Engineer: This site mixes small, greasy side chains on a helix with a proline-rich loop whose backbone offers hydrogen bonds, and charged residues lie around the rim. How does a binder cover the greasy part without stranding polar groups? The target is 2-amino-4-hydroxy-6-hydroxymethyldihydropteridine pyrophosphokinase from a Gammaproteobacteria bacterium.

Target sequence: MQYMNSQTNITLEDISNVTAIVSLGSNLVSEAGSPVEVIKLAAAEVALLSIRPPLLSTFYCTDPVDCSSGTLPFINAVEIVYPKPGTTPSQLLQELHRIEIAFGRKRGGFANESRSLDLDLICFGNLQVNKPKLKLPHPRAHQRRFVLQPIADLAPGLVLPGQAVTVQELLGKLTTEQTVVPISTR

Starting minibinder, 93 residues: MTKDEEFEKVEKEVIELIEKIFPVLFIDDGAYDEPLSDEKFKKLEKLYKELKKKYKELKSIFSDIKIDEQEELNYHWVKEQFKYIKKLYEESK

Here is the predicted structure of the unmutated complex.
């Protein structure tokens, strides 16, 4: 057996644990600090939802394709976490919402559409869920370069639930004109 | 062995100890909301004492190295899990 520290062999479930993928996004908000700093702090909070060390992607500067006109560019990343056994996707989503609120409540997020932090649950193990308040995998993840590119950094061979091809293959098949540019965070 | 290699080796050992402790702490539904049995506490105590020693070693190395962003996140995770485990151990004593 020759498996050791393979970064490309991330699976969504094993016998004991579920793998969840979280998308982190922040646009430019002056009072909350830079979006890069916000994403770093949010990633540190999201990490604590994991019973193993989490994996954090490269950060990307992206155009706000899914936002209405007038929004600022986003900084995007993904984080792979391993929730403790028995965690439901609804419970994890509640924790992500709590983190979002904490970042908005600290400074200028009380009534502003330009919140400093967006956290999305992209997938939770191999679950496919289609409920009004819970859709897994995220219904548009397979069409979003700003989600797929960071996932490909960590797990290019991953197949999202409901897809027939890998994240790397999905990324190569995208026809959307989404700007996704890696940035240095150090 | 470089300081970076020493850090990574010790960090891996610390992470492995934390991962051994979590199954002792969690019940079937993943919540820690019941008192530990005497048997589980003895297992926790043994692992915690090992963790405390290795974490102290890790801290001493950390101050002397430059680390990348993923390693910074790993160290943050380790530090917070250690604080959590220490709290639970002291409360269960």
């Amino acid at each position: 057996m020759q498996y050791m520290n393979s970064q490309t062999n991330i699976t969504l479930e094993d016998i004991s644990n579920v793998t969840a993928i979280v998308s982190l996004g922040s646009n430019l908000v002056s009072e909350a600090g830079s979006p890069v700093e916000v994403i770093k702090l949010a990633a540190a909070e999201v990490a604590l939802l994991s019973i193993r060390p989490p994996l954090l992607s490269t950060f990307y500067c992206t155009d706000p394709v899914d936002c209405s006109s007038g929004t600022l560019p986003f900084i995007n990343a993904v984080e792979i976490v391993y929730p403790k056994p028995g965690t439901t996707p609804s419970q994890l989503l509640q924790e992500l919402h709590r983190i979002e609120i904490a970042f908005g409540r600290k400074r200028g997020g009380f009534a502003n559409e330009s919140r400093s932090l967006d956290l999305d649950l992209i997938c939770f193990g191999n679950l496919q869920v289609n409920k009004p308040k819970l859709k897994l995998p995220h219904p548009r993840a397979h069409q979003r370069r700003f989600v797929l590119q960071p996932i490909a950094d960590l797990a290019p061979g991953l197949v999202l639930p409901g897809q027939a091809v890998t994240v790397q293959e999905l990324l190569g098949k995208l026809t959307t004109e989404q700007t996704v540019v890696p940035i240095s965070t150090r | 062995m470089t300081k970076d290699e020493e850090f990574e080796k010790v960090e891996k050992e610390v992470i492995e100890l934390i991962e051994k402790i979590f199954p002792v702490l969690f019940i079937d539904d993943g919540a820690y909301d019941e008192p530990l049995s005497d048997e589980k506490f003895k297992k926790l105590e043994k692992l915690y004492k090992e963790l405390k020693k290795k974490y102290k070693e890790l801290k001493s190395i950390f101050s002397d190295i430059k680390i990348d962003e993923q390693e910074e996140l790993n160290y943050h995770w380790v530090k917070e899990q250690f604080k959590y485990i220490k709290k639970l151990y002291e409360e269960s004593k």

Analyst: Every structure and binding outcome here is computed, not measured. At the start, the binder's third helix lays Leu73 and Trp77 against target Ala47 and Pro54, while its Gln70 and Trp77 hydrogen-bond to the loop's backbone. Its first helix sits alongside.

Engineer: The first step mutates the binder's glutamate 19 to histidine, glutamate 72 to asparagine, asparagine 74 to serine and glutamine 81 to methionine. How does it compare with the start?

Analyst: It is predicted to bind far more weakly. His19 rests on target Arg52, but Asn72 cannot keep the salt bridge to target Arg186. The binder shifts, and its Gln70 loses the hydrogen bond to target Pro54. Those losses may matter, though no mutation is isolated. The start remains the current lead.

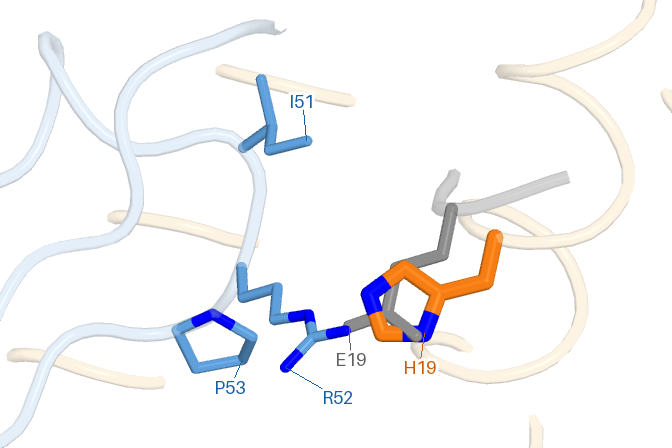
Glutamate 19 to histidine beside target Ile51, Arg52 and Pro53, with the old side chain gray, the new one orange and the target blue. Each close-up shows one of several predicted models, with close polar atoms joined by dashes; some don't hold up in repeat predictions, and the text doesn't count them.

Engineer: Does isoleucine 67 to glutamine help, hurt or do neither?

Analyst: It is neutral in the prediction, so the lead stays. This loop position goes from no stable contact to merely brushing target Arg186.

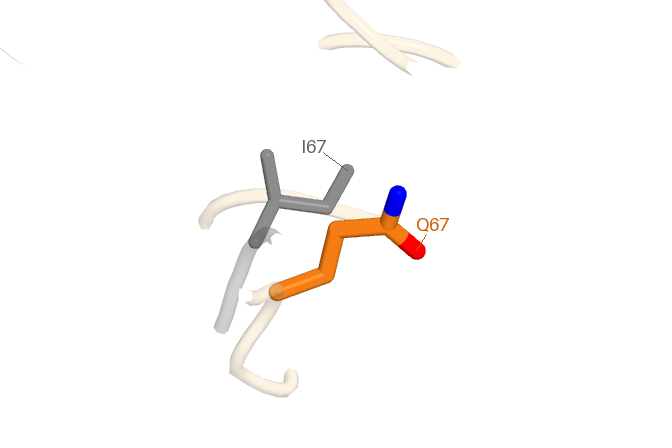
Isoleucine 67 to glutamine, with no target residue near enough to draw.

Engineer: Would skipping glutamate 69 to glutamine, glutamine 70 to leucine, leucine 73 to phenylalanine and asparagine 74 to phenylalanine mean missing a better binder?

Analyst: No, predicted binding is about the same, and the lead stands. In a shifted pose, Gln69 bonds to the backbone of target Ser184 and Thr185, Phe73 reaches target Ala43 and Glu79, and Phe74 meets target Met1 and Met4. Leu70, however, cannot make glutamine's hydrogen bonds. Gains and losses may cancel.

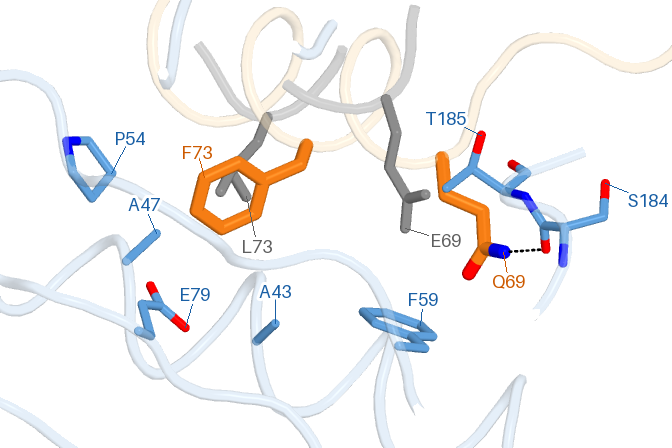
Leucine 73 to phenylalanine and glutamate 69 to glutamine, with target Ala43, Ala47, Pro54, Phe59, Glu79, Ser184 and Thr185.

Engineer: Does glutamate 69 to valine undermine what the current lead does well?

Analyst: No, it builds on it, with better predicted binding, and becomes the current lead. On the third helix, valine keeps glutamate's packing against target Lys40 and Thr185 but gives up the hydrogen bond to Thr185. Perhaps a compact nonpolar group is cheaper to bury here than a charge. The pose also moves, bringing binder Phe22 onto target Pro53 and binder Tyr32 onto target Ile51.

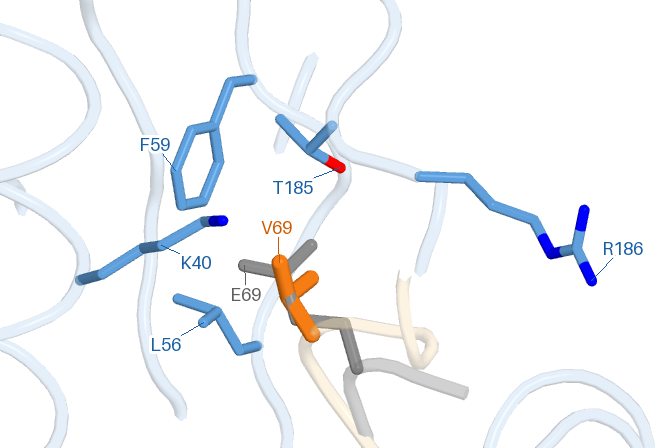
Glutamate 69 to valine among target Lys40, Leu56, Phe59, Thr185 and Arg186.

Engineer: Would lysine 52 to aspartate be a gain or a loss?

Analyst: Neither, by the prediction, so it is left behind. This second-helix position makes no lasting target contact with either charge.

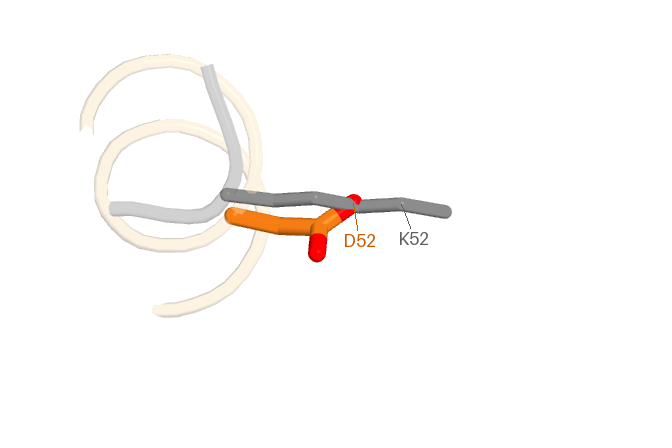
Lysine 52 to aspartate, with no target residue within drawing range.

Engineer: How does phenylalanine 26 to isoleucine compare with the current lead?

Analyst: It is expected to bind about equally, and the lead is unchanged. Both side chains lie against target Pro53 from the first helix, suggesting that this contact needs no aromatic ring.

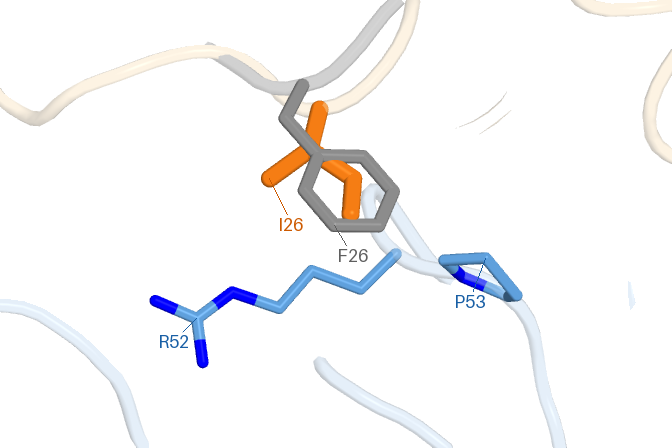
Phenylalanine 26 to isoleucine near target Arg52 and Pro53.

Engineer: How would you rate isoleucine 18 to leucine, phenylalanine 22 to isoleucine, isoleucine 27 to arginine and aspartate 28 to glutamine together?

Analyst: Neutral for predicted binding, so none is kept. Ile22 holds target Pro53 and adds target Tyr3, while the other three have no stable contact. Some packing disappears elsewhere, including binder Trp77 on target Ala47, which may offset the addition.

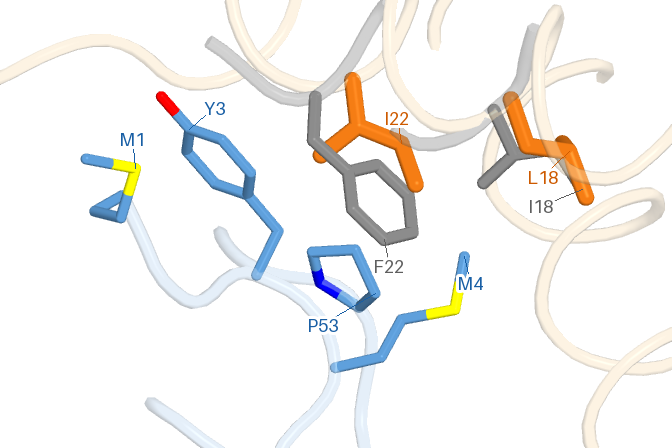
Phenylalanine 22 to isoleucine and isoleucine 18 to leucine, with target Met1, Tyr3, Met4 and Pro53.

Engineer: Would passing over phenylalanine 22 to leucine cost us a better binder?

Analyst: No, it is modelled to bind much like the lead, which stays. Leucine also keeps target Pro53 and adds target Tyr3, so several hydrophobic shapes seem to serve.

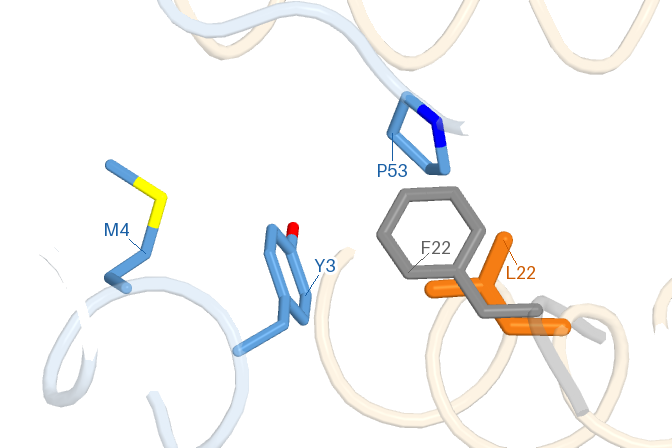
Phenylalanine 22 to leucine beside target Tyr3, Met4 and Pro53.

Engineer: Does glutamate 80 to lysine undercut the current lead?

Analyst: Yes, predicted binding is weaker, and we keep glutamate. Both side chains lean on target Leu48 from the third helix. Elsewhere, binder Trp77 loses target Ile51, but binder Glu72 gains a salt bridge to target Lys40. The reversed charge may be responsible, though the contacts don't clearly explain the decline.

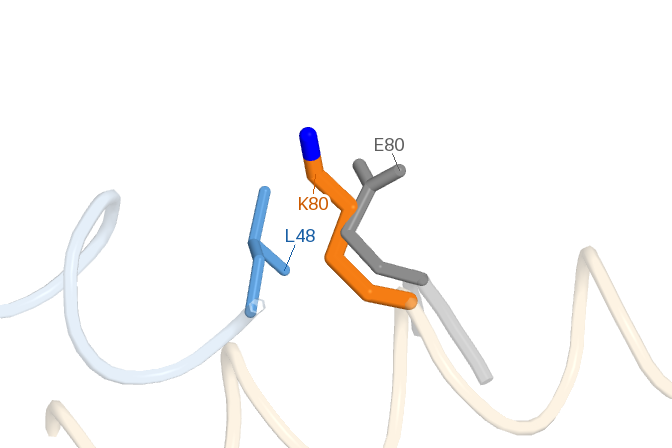
Glutamate 80 to lysine next to target Leu48.

Engineer: Is it a gain or a loss to combine aspartate 28 to glutamine, glutamine 70 to tyrosine, asparagine 74 to leucine and tryptophan 77 to aspartate?

Analyst: A large predicted loss, so the lead holds. No reliable pose emerges. Binder Trp77 had covered target Ala47 and Ile51 through Pro54 while bonding to the backbone of target Ser50. A small, charged aspartate is unlikely to replace that, but Gln70 and its hydrogen bonds are removed too, so the cause is uncertain.

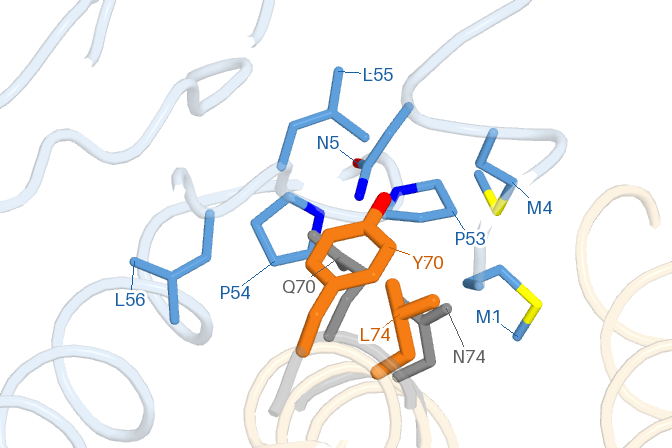
Glutamine 70 to tyrosine and asparagine 74 to leucine, overlaid on the earlier pose near target Met1, Met4 and Pro53 through Leu56.

Engineer: How does the binder fare with glutamate 6 to lysine, isoleucine 18 to phenylalanine, lysine 66 to proline and histidine 76 to tyrosine?

Analyst: It is predicted to bind far more weakly, and the lead stays. Binder Lys66 had rested on target Arg186 and binder His76 on target Ala44, while the other two lacked stable contacts. Proline could restrict the loop, or phenylalanine crowd the fold, but without a trustworthy pose these are guesses.

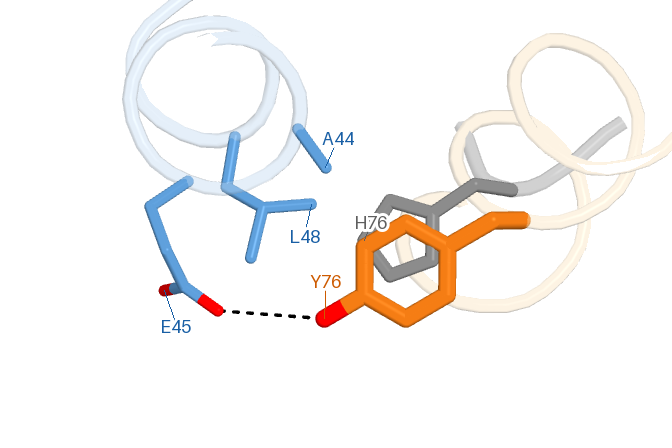
Histidine 76 to tyrosine near target Ala44, Glu45 and Leu48.

Engineer: Do isoleucine 15 to phenylalanine, glutamine 70 to isoleucine, glutamate 72 to histidine and glutamate 80 to aspartate help or hurt?

Analyst: They hurt badly in the prediction and are discarded. The binder finds no dependable placement. Ile70 cannot reproduce the side-chain hydrogen bonds to target Pro54 and Leu56, and the shorter Asp80 might fall short of target Leu48, but neither can be singled out.

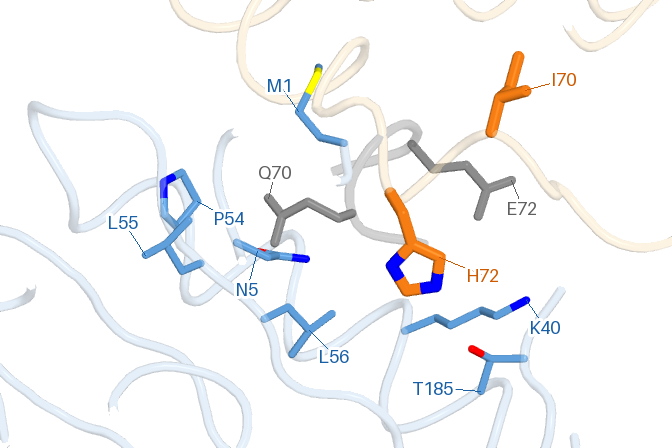
Glutamine 70 to isoleucine and glutamate 72 to histidine, laid onto the earlier pose by target Lys40, Pro54, Leu56 and Thr185.

Engineer: Would leaving out phenylalanine 7 to valine, isoleucine 18 to leucine, glutamate 72 to tyrosine and asparagine 74 to arginine mean missing a better binder?

Analyst: No, leave them out, as predicted binding falls sharply. Where glutamate only grazed target Lys40, Tyr72 packs against target Lys40, Leu41 and Ala44. Yet the binder shifts, its Gln70 loses target Pro54, and its Ile15 and Lys66 lose their packing. New contacts may come at the expense of the overall fit.

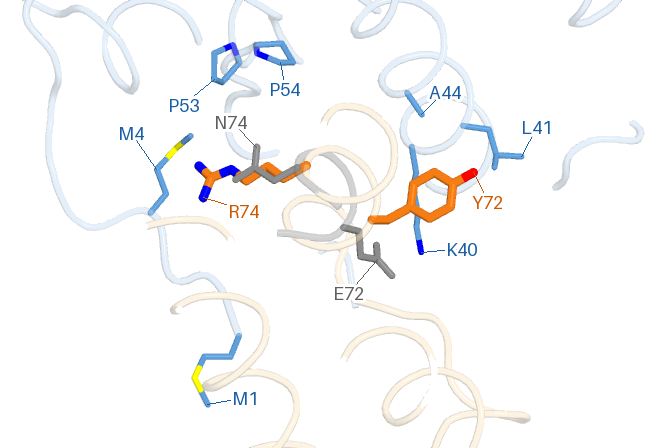
Asparagine 74 to arginine and glutamate 72 to tyrosine, with target Met4, Lys40, Leu41, Ala44, Pro53 and Pro54.

Engineer: Does histidine 76 to tyrosine alone undermine the current lead?

Analyst: No, it keeps pace in the prediction without replacing it. The larger ring keeps target Ala44 and reaches target Leu48. The earlier collapse involving this mutation therefore probably arose from its companions or from the combination.

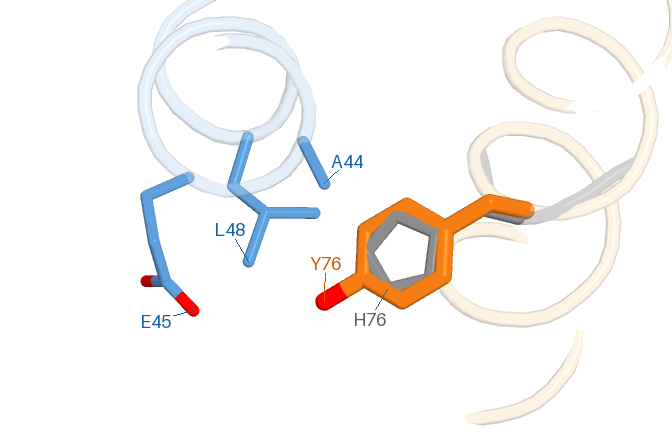
Histidine 76 to tyrosine, with target Ala44, Glu45 and Leu48.

Engineer: Gain or loss for isoleucine 15 to proline, tyrosine 32 to tryptophan, glutamine 70 to aspartate and glutamate 72 to aspartate?

Analyst: A large computed loss, leaving the lead in place. Pro15 loses target Met1 and may distort the first helix. Trp32 loses target Ile51, and binder Asp33 loses its salt bridge to target Lys84. Asp70 no longer bonds to the target backbone, plausibly because a carboxylate cannot donate hydrogen bonds to carbonyls. Any of these could contribute.

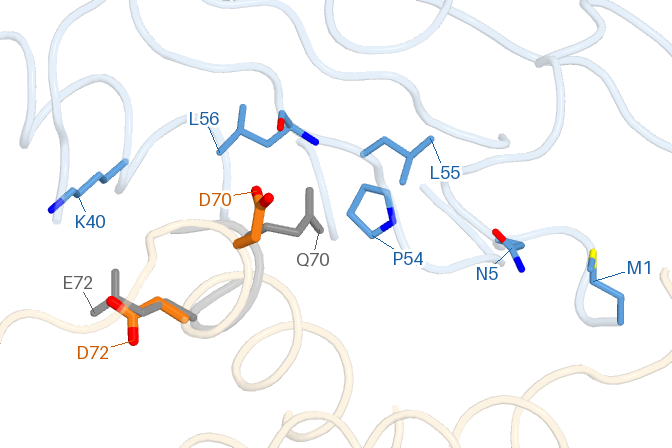
Glutamine 70 to aspartate and glutamate 72 to aspartate near target Lys40, Pro54, Leu55 and Leu56.

Engineer: How does aspartate 33 to asparagine compare?

Analyst: Its expected binding is about the same, so the lead stays. The loop loses its salt bridge to target Lys84, while binder Asp68 and Val69 gain hydrogen bonds to target Thr185. The bridge seems dispensable, or else compensated.

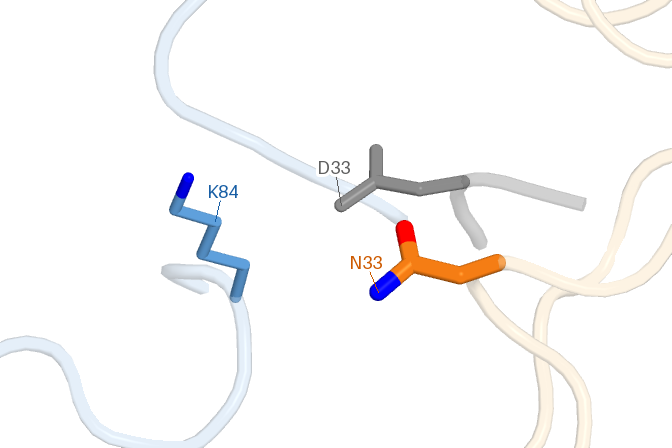
Aspartate 33 to asparagine beside target Lys84.

Engineer: How would you rate phenylalanine 26 to valine?

Analyst: Neutral in the model, and not carried forward. Valine retains target Pro53 and adds target Arg52. As with isoleucine, a smaller hydrophobic group appears sufficient.

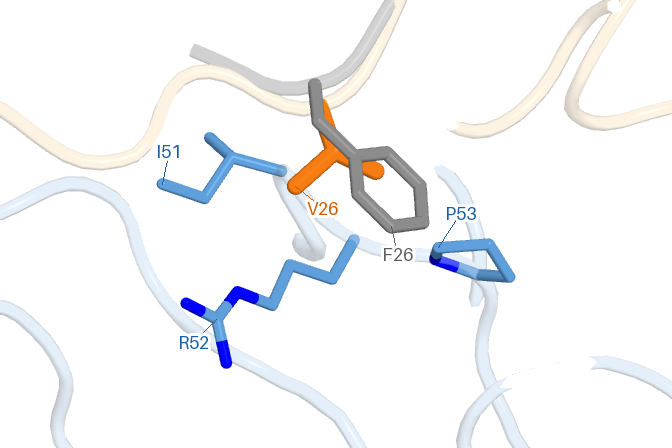
Phenylalanine 26 to valine near target Ile51, Arg52 and Pro53.

Engineer: Would dropping proline 23 to alanine, isoleucine 27 to alanine, isoleucine 67 to leucine and histidine 76 to phenylalanine mean missing a better binder?

Analyst: Yes, keep them, since predicted binding improves and this becomes the current lead. Ala23 packs against target Thr11 and Leu12, where proline had no stable contact. In the shifted pose, binder Glu19 and Phe22 also reach target Leu12, while Ala27 and Leu67 make little or no contact. Phe76 covers target Ala44 and Leu48, but so did tyrosine without benefit. Removing proline may let the first helix settle against the target, although no mutation earns the credit alone.

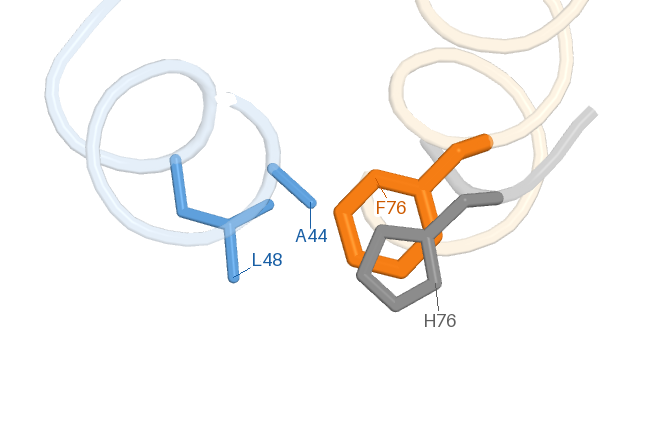
Histidine 76 to phenylalanine against target Ala44 and Leu48.

Engineer: Which design is best overall?

Analyst: That last one, which also carries Val69. It is predicted to bind far better than the start, with a confidently modelled interface.

Final sequence: MTKDEEFEKVEKEVIELIEKIFAVLFADDGAYDEPLSDEKFKKLEKLYKELKKKYKELKSIFSDIKLDVQEELNYFWVKEQFKYIKKLYEESK

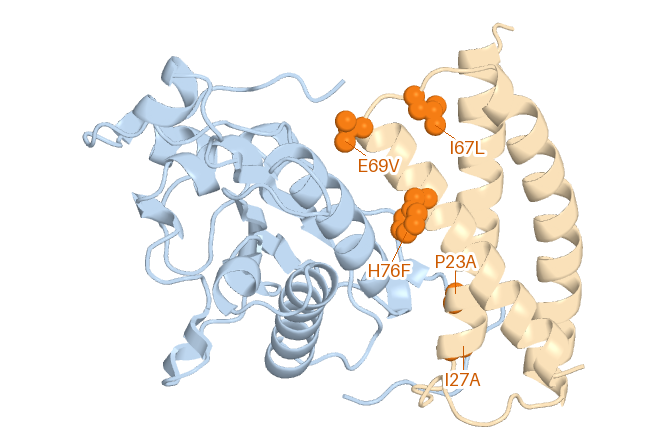
The final complex, with the target pale blue, the binder pale orange and side chains that differ from the start as orange spheres.

Engineer: So what does this target want from a binder?

Analyst: The predictions favor a hydrophobic third-helix face, with Leu73 and Trp77 over target Ala47 and Pro54 and a ring at 76 over target Ala44 and Leu48. Binder Gln70 and Trp77 supply hydrogen bonds to the loop backbone. Binder position 69 favors compact, nonpolar valine over glutamate, and position 80 favors glutamate over lysine.

On the first helix, they favor Ile15 against target Pro53, Ala23 against target Thr11 and Leu12, and hydrophobic side chains at 22 and 26, which needed no ring in the earlier pose. They argue against proline within that helix, a small charged residue at 77, and casual replacement of Gln70 or Glu72, though those cautions all rest on combined mutations.